# Design review of a nanobody against a DUF2007 domain-containing protein

The target was a DUF2007 domain-containing protein from Marinilabiliaceae, possibly a single domain of it, and the binder was a 119-residue nanobody.

Target sequence: MKRIIYGHRVDIEIYKALLEEADITCLVKNEFEEAASAGFGSGLPGNADLFVDESDFDKAETIINAYKESNE

Starting nanobody: QVQLVESGGGLVQAGGSLRLSCGASGTELSPNAIGWYRQASGKQRELVASIFGLGVATYADSVKGRFTISRDNAKNTVYLQMNSLKPEDTAVYYCKAIFIRGKRIFYYWGQGTQVTVSS

The predicted pose of the binder on its target:
């Protein structure tokens, strides 16, 4: 899997929902929860990474970019 | 209240064509994504085609080259043009819309329209 975008968790969940509608498997990795499990920080909601299979990368990027353009 | 209404289903012979429509009422907001799904008797509902933003389309492998999804943004209406229909395309076809409002995601389903392809 390849990282496609990094950002605020709320935005990452939106992109995840759009990609799942296109039958694209994706994975969210939350830096805050990893840091918390190592005993660092609390009350600091973090950003997240969104990962997709390399075979889906171009299609996923197109969908995310189309969403961003329609909401700006 | 948002409502999705499908139309255009019916009985058609193999090799024929149908155009399905999905219209949204109860809102002036355009959906962020619209998909067509189908469910054959005794099977799980499957994605057939979807359209994102202003025209990014995706298709299931089983319908590529035969089906075309398109969107009329002025009317909040999405179409599924189905050509070269096969008996295997027989199913109830549903549309689904995704609305993103701020940080919330809303999903709406239509009631479905029957498509029957006879040999």
């Amino acid at each position: 899997m390849k990282r496609i975008i990094y950002g605020h968790r709320v935005d990452i969940e939106i992109y995840k929902a759009l990609l799942e509608e296109a039958d694209i498997t994706c994975l969210v990795k939350n830096e805050f929860e990893e840091a918390a499990s190592a005993g660092f920080g609390s009350g600091l909601p973090g950003n997240a990474d969104l990962f997709v299979d390399e075979s889906d990368f171009d299609k996923a990027e197109t969908i995310i970019n189309a969403y961003k353009e329609s909401n700006e | 209240q948002v409502q999705l209404v499908e139309s255009g289903g019916g009985l058609v012979q193999a090799g024929g064509s149908l155009r399905l429509s999905c219209g949204a009422s109860g809102t002036e907001l355009s959906p962020n994504a619209i998909g067509w799904y189908r469910q054959a008797s005794g099977k799980q509902r499957e994605l057939v085609a979807s359209i994102f933003g202003l025209g990014v389309a995706t298709y299931a492998d089983s319908v590529k080259g035969r089906f075309t999804i398109s969107r009329d943004n002025a009317k909040n209406t999405v179409y599924l043009q189905m050509n070269s229909l096969k008996p295997e395309d027989t199913a109830v076809y549903y549309c689904k819309a995704i609305f993103i409002r701020g940080k919330r995601i809303f999903y709406y389903w239509g009631q479905g329209t029957q498509v029957t392809v006879s040999s």

The site lay mainly on two helical stretches of the target, where Ile14, Leu18, Ala22, Ile63 and Tyr67 formed a hydrophobic surface beside the acidic Glu21. The nanobody met it with its CDR2 and CDR3 loops and part of its framework. Numbering is sequential along each chain and follows no antibody scheme.

All structures were predicted, and every outcome was computed from them rather than measured. Each candidate was made from the running best and compared with it.

## Phenylalanine 52 to tyrosine and tyrosine 107 to glutamine

Mutating phenylalanine 52 to tyrosine and tyrosine 107 to glutamine was predicted to be deleterious. In CDR2, Phe52 had rested against target Leu18, Glu21, Ala22 and Ile63, while Tyr107 in CDR3 had only grazed target Ala17. The candidate could not be placed reliably on the target. Burying a hydroxyl at position 52 may have been costly, but neither mutation was tested alone.

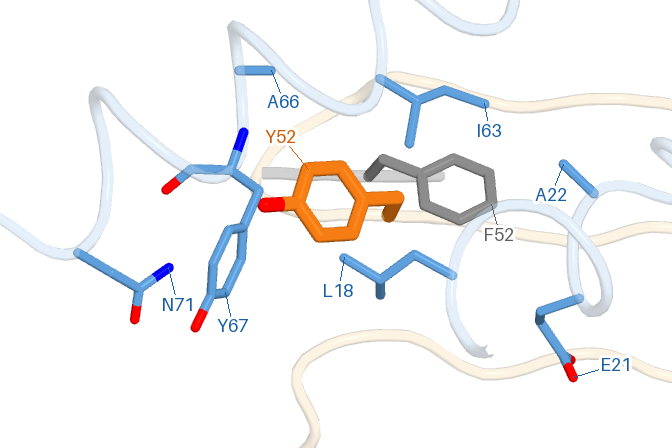
Phenylalanine 52 to tyrosine, with the old side chain in gray, the new in orange, and target residues including Leu18, Glu21, Ala22 and Ile63 in blue. The close-ups each come from a single predicted structure, whose polar contacts are dashed; the text counts only contacts that most of the models share.

## Isoleucine 105 to phenylalanine

The candidate changing isoleucine 105 to phenylalanine was expected to be a weaker binder. This CDR3 residue had lain against target Ile14, and no dependable binding mode emerged without it. A rigid ring perhaps fitted the helix less well than a branched aliphatic chain.

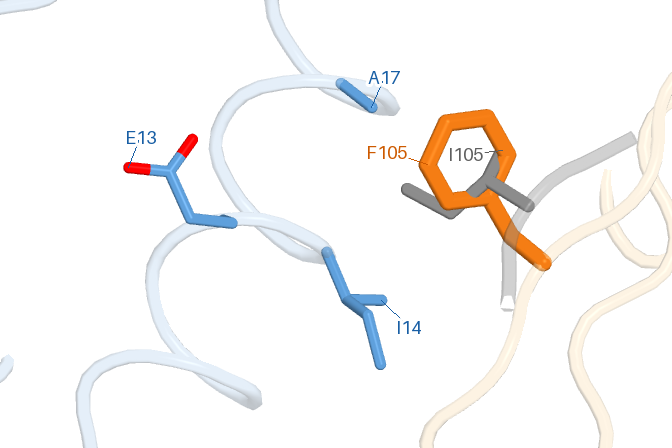
Isoleucine 105 to phenylalanine, beside target Glu13, Ile14 and Ala17.

## Isoleucine 98 to tyrosine

Changing isoleucine 98 to tyrosine in CDR3 was predicted to be deleterious. Ile98 had contacted target Glu21, whereas the tyrosine left the complex uncertain. The larger side chain may have crowded that glutamate, which also engaged binder Tyr37 and Lys96.

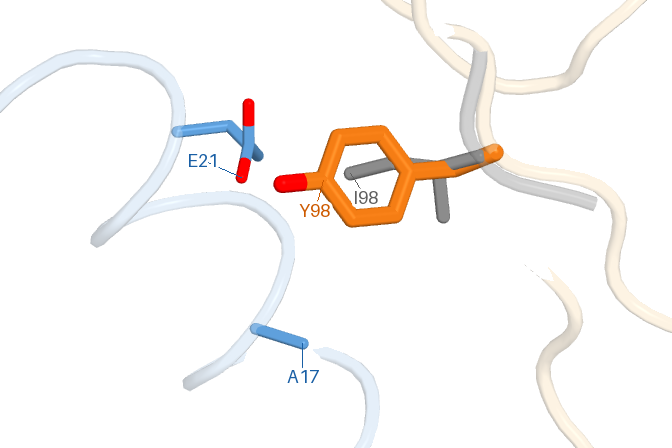
Isoleucine 98 to tyrosine, laid onto the earlier pose with target Ala17 and Glu21.

## Isoleucine 98 to leucine

Mutation of isoleucine 98 to leucine was predicted to be strongly beneficial, and this candidate became the running best. Leu98 kept the contact with target Glu21 and added Ala17, while binder Lys103 gained contact with target Ile14. The two side chains are isomers, so shape was the likely cause: branching farther from the backbone may have let leucine settle over the small alanine.

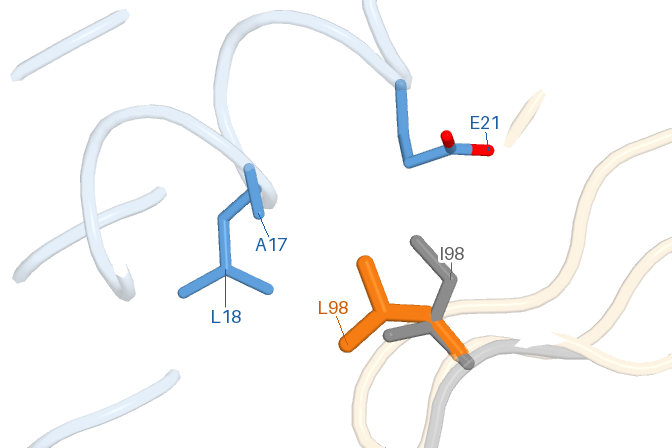
Isoleucine 98 to leucine, with target Ala17, Leu18 and Glu21.

## Threonine 58 to valine and lysine 103 to glycine

Together, threonine 58 to valine and lysine 103 to glycine were expected to give a stronger binder, and both were carried forward. In CDR2, Val58 touched target Ala22 and Lys59 as threonine had, but with a methyl in place of a hydroxyl. In CDR3, Lys103 had contacted target Val10 and Ile14 and formed a salt bridge with Asp11; glycine merely brushed the first two. Binder Leu54 also gained contact with target Glu69.

A more hydrophobic position 58 or a more flexible CDR3 could have outweighed the lost salt bridge, but their contributions could not be separated.

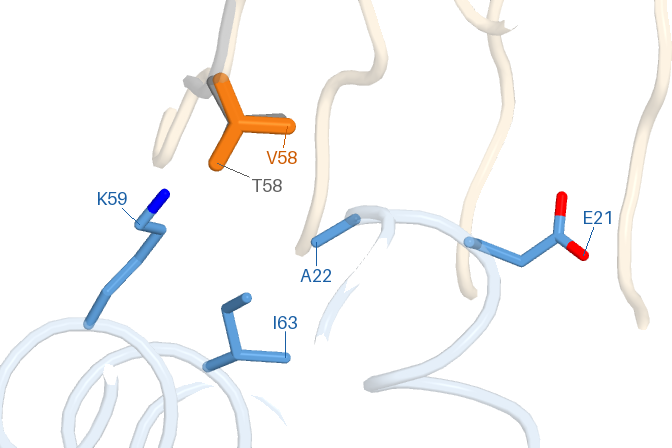
Threonine 58 to valine, with target Glu21, Ala22, Lys59 and Ile63.

## Isoleucine 100 to valine

Shortening isoleucine 100 to valine was predicted to be neutral, so the running best kept isoleucine. This CDR3 position retained target Ile14 and Tyr67 but lost Leu18. Binder Asn32 meanwhile settled against target Tyr67, possibly offsetting the loss.

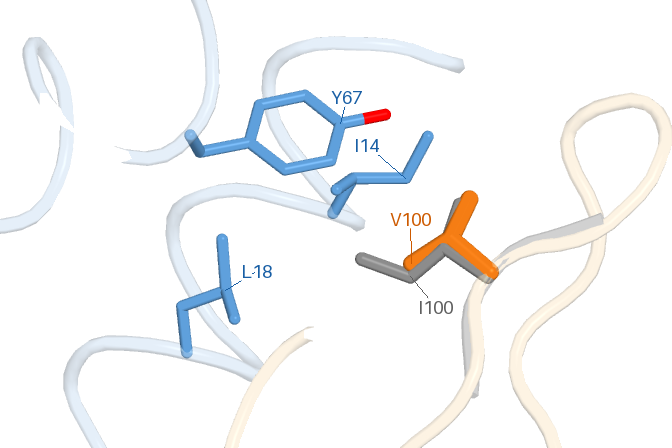
Isoleucine 100 to valine, among target Ile14, Leu18 and Tyr67.

## Isoleucine 105 to histidine

With isoleucine 105 changed to histidine, the nanobody was expected to be a much weaker binder. Ile105 had covered target Ile14 and Ala17, and the candidate had no reliable placement. Alongside the phenylalanine result, this suggested a patch ill suited to flat rings, with histidine's polarity a likely further penalty.

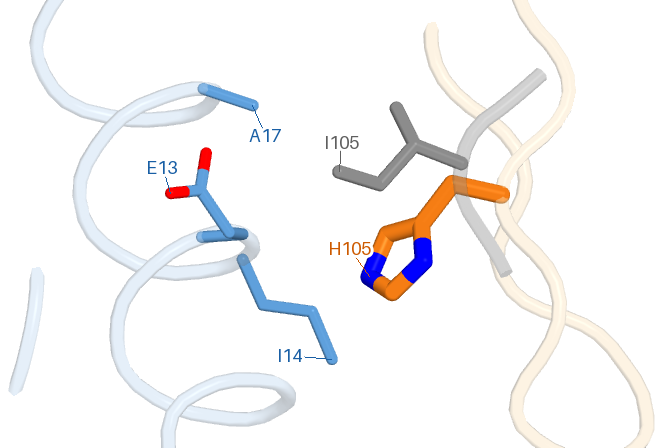
Isoleucine 105 to histidine, laid onto the earlier pose with target Glu13, Ile14 and Ala17.

## Asparagine 32 to tyrosine

In CDR1, asparagine 32 to tyrosine was predicted to be deleterious. Asn32 had made only glancing contact with target Leu18, Tyr67 and Asn71. Tyr32 hydrogen-bonded to the backbone of target Leu18 and Ala22 and pressed against Leu18 and Glu21, but the nanobody sat differently. The new contacts probably came at the expense of a better overall arrangement.

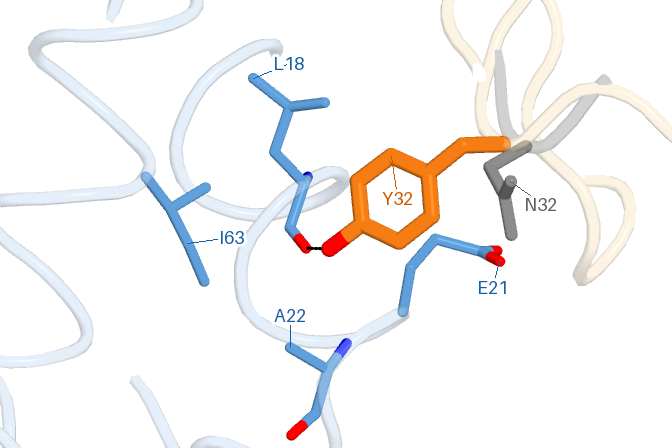
Asparagine 32 to tyrosine, with the old binder laid onto the new pose near target Leu18, Glu21, Ala22 and Ile63.

## Phenylalanine 52 to alanine

Truncating phenylalanine 52 to alanine was predicted to be strongly deleterious. The ring had spanned target Leu18, Glu21, Ala22 and Ile63, and no convincing complex formed in its absence. A methyl group presumably could not bridge the two helices.

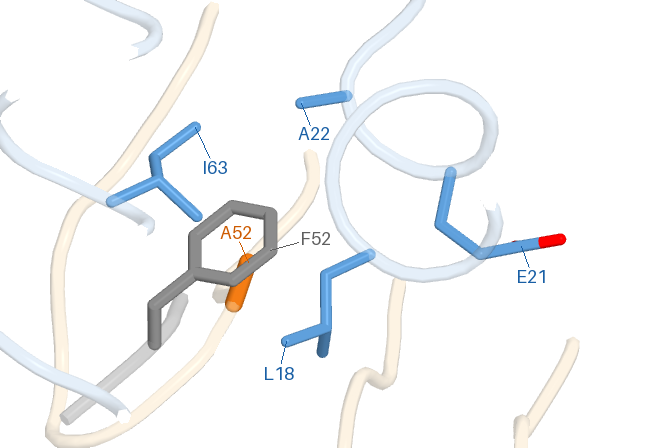
Phenylalanine 52 to alanine, facing target Leu18, Glu21, Ala22 and Ile63.

## Isoleucine 100 to tryptophan

Enlarging isoleucine 100 to tryptophan was expected to yield a far weaker binder. Ile100 had fitted among target Ile14, Leu18 and Tyr67, but the candidate's binding mode was unresolved. A space that accepted isoleucine or valine was probably too small for an indole ring.

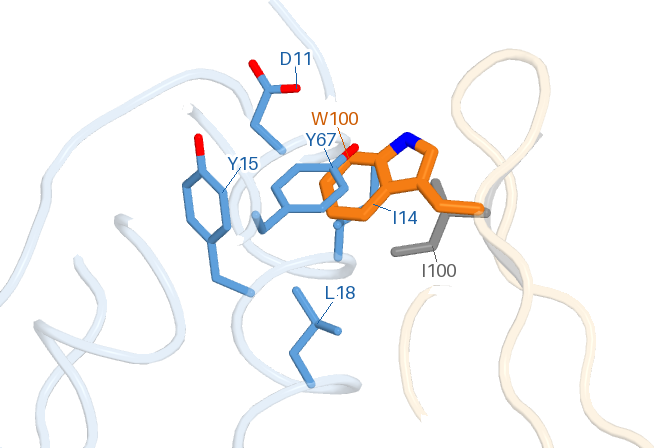
Isoleucine 100 to tryptophan, laid onto the earlier pose with target residues including Ile14, Leu18 and Tyr67.

## Glycine 53 to proline

Glycine 53 to proline, in CDR2, was predicted to be beneficial and joined the running best. Glycine had scarcely reached target Ala66 and Ser70, whereas proline lay against both and against Tyr67. Its ring supplied nonpolar surface and may also have held the loop in a suitable conformation.

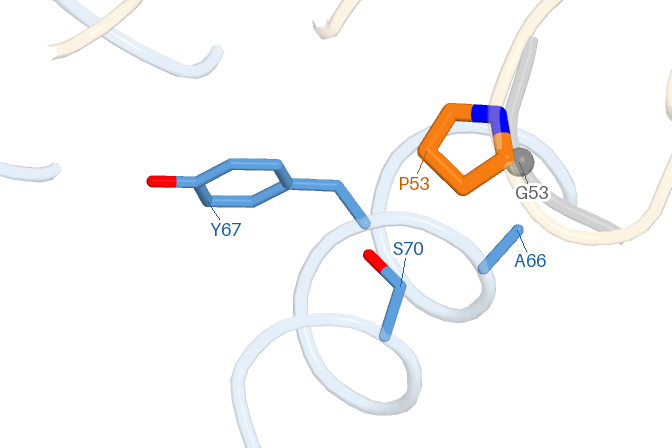
Glycine 53 to proline, beside target Ala66, Tyr67 and Ser70.

## Leucine 54 to asparagine

The candidate changing leucine 54 to asparagine was expected to be a much weaker binder. Leu54, in CDR2, had leaned on target Ala66 and Glu69. Asn54 instead skimmed Glu20 and Glu21 on the other target helix, and binder Pro53 lost target Tyr67. The polar amide apparently could not replace a hydrophobic contact that helped position the loop.

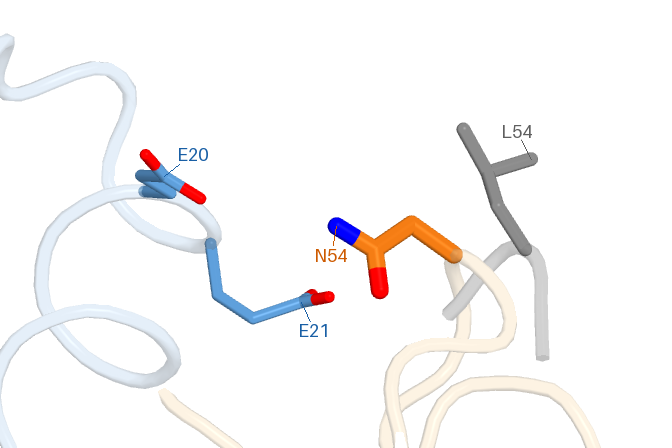
Leucine 54 to asparagine, with the old binder laid onto the new pose near target Glu20 and Glu21.

## Lysine 96 to valine

Mutating lysine 96 to valine in CDR3 was predicted to be strongly deleterious. Lys96 had lain along target Glu21 and formed a salt bridge with it, and the candidate gave no trustworthy complex. Valine lacks both the charge and the reach, which likely explained the loss.

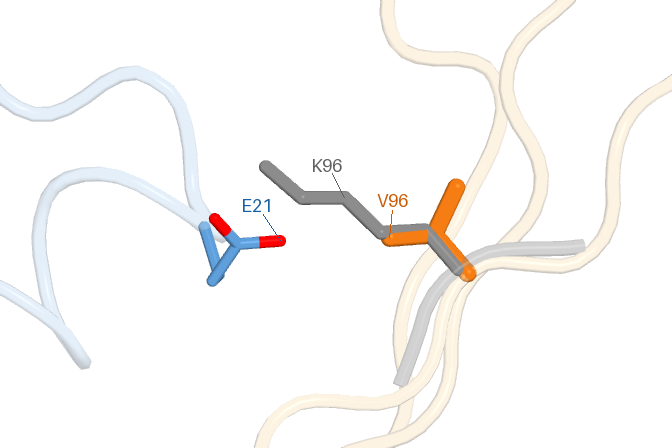
Lysine 96 to valine, laid onto the earlier pose with target Glu21.

## Lysine 96 to arginine

For lysine 96 to arginine, the predicted effect was neutral, and lysine stayed. Arginine preserved the packing and salt bridge with target Glu21, although binder Tyr37 lost its hydrogen bond to that residue. Either long, positively charged side chain seemed adequate.

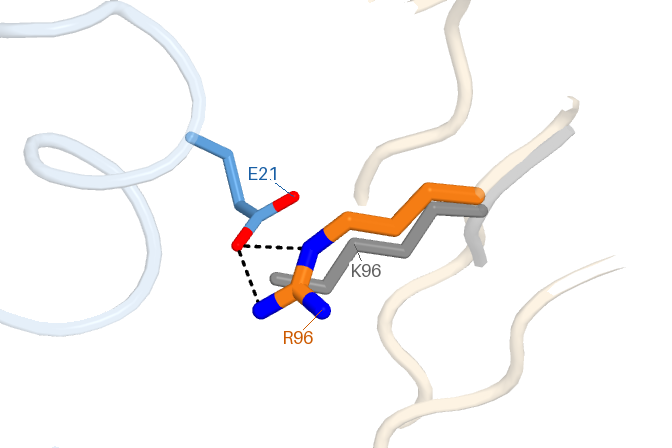
Lysine 96 to arginine, next to target Glu21.

## Valine 58 to proline

Changing valine 58 to proline was expected to produce a far weaker binder. Val58 had met target Ala22 and Lys59, and the candidate could not be positioned with confidence. Unlike threonine and valine, proline has no backbone amide hydrogen, and its ring may have distorted this end of CDR2.

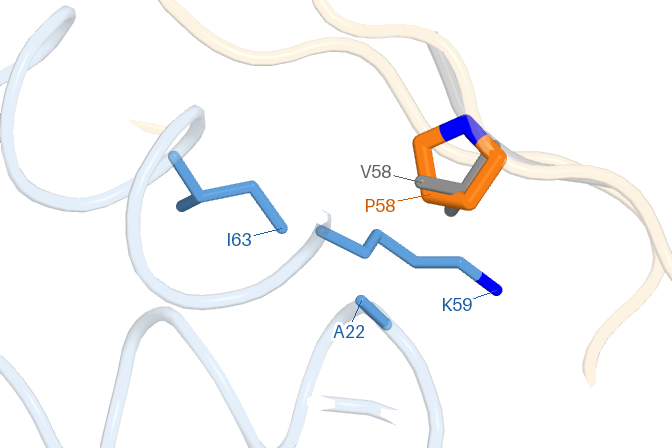
Valine 58 to proline, laid onto the earlier pose with target Ala22, Lys59 and Ile63.

## Leucine 54 to isoleucine

Leucine 54 to isoleucine was predicted to be deleterious. Ile54 held target Ala66 but lost Glu69. Binder Val56 gained target Ala66, while binder Pro53 lost target Tyr67. Retaining hydrophobicity probably made this milder than asparagine, but branching near the backbone appeared to disturb the loop's fit.

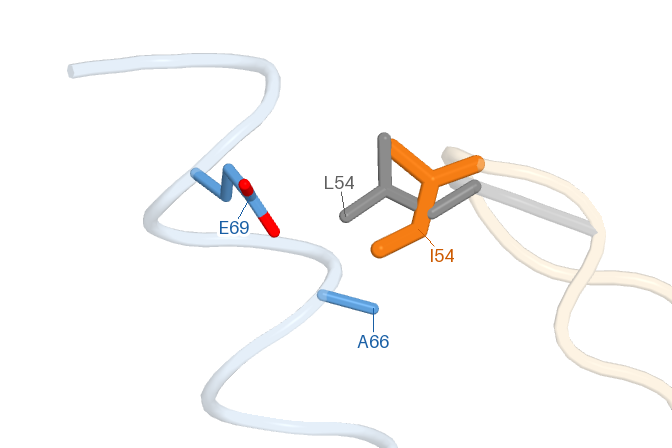
Leucine 54 to isoleucine, with target Ala66 and Glu69.

## Proline 53 to isoleucine

Mutation of proline 53 to isoleucine was predicted to be strongly deleterious. Of proline's target partners, Ala66, Tyr67 and Ser70, isoleucine kept only Ser70, and binder Leu54 lost target Glu69. Proline's advantage over glycine therefore seemed to depend on its compact shape or backbone restraint more than on hydrophobicity alone.

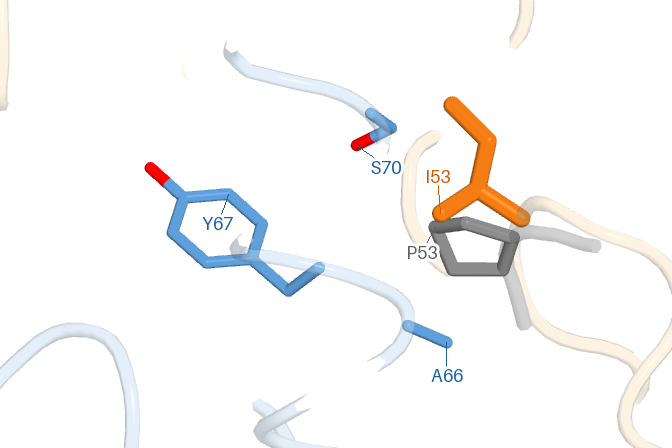
Proline 53 to isoleucine, beside target Ala66, Tyr67 and Ser70.

## The overall best design

The best design combined isoleucine 98 to leucine, threonine 58 to valine, lysine 103 to glycine and glycine 53 to proline. Its interface was confidently modelled, and it was expected to be a much stronger binder than the starting nanobody.

Final sequence: QVQLVESGGGLVQAGGSLRLSCGASGTELSPNAIGWYRQASGKQRELVASIFPLGVAVYADSVKGRFTISRDNAKNTVYLQMNSLKPEDTAVYYCKALFIRGGRIFYYWGQGTQVTVSS

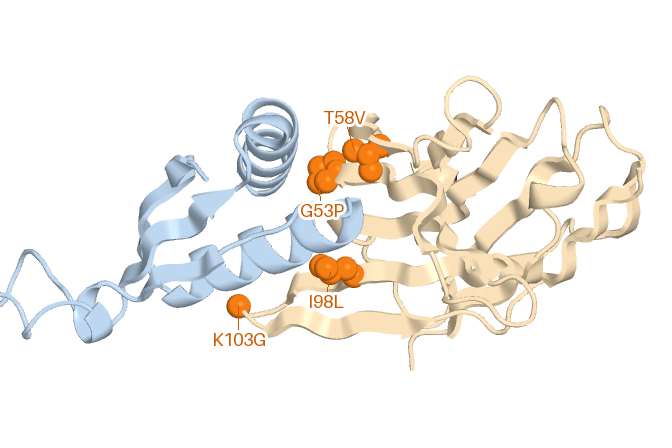
The whole final complex, with the target in pale blue, the binder in pale orange and the side chains that differ from the start as orange spheres.

## What this target wants from a binder

The predictions favored closely fitted hydrophobic side chains around a polar anchor at target Glu21. That glutamate was best served by a long positive residue, lysine or arginine, at binder position 96. In the final model it also took hydrogen bonds from binder Tyr37 and, through its backbone, from binder Ser50.

In CDR3, the preference was aliphatic: leucine at 98 over target Ala17 and Glu21, isoleucine or valine at 100 against target Ile14 and Tyr67, and isoleucine at 105 over target Ile14 and Ala17. In CDR2, the models favored phenylalanine at 52 across both helices, followed by proline at 53 and leucine at 54 along the target stretch from Ala66 to Ser70. Binder Val58 and Gly103 were supported only as a pair.

The predictions argued against aromatic rings at binder positions 32, 98, 100 and 105, and against removing the ring at 52 or the charge at 96. They also disfavored isoleucine at 53 or 54, asparagine at 54 and proline at 58. Even leucine and isoleucine were not interchangeable in these models, so hydrophobicity was a useful guide only when the shape also fitted.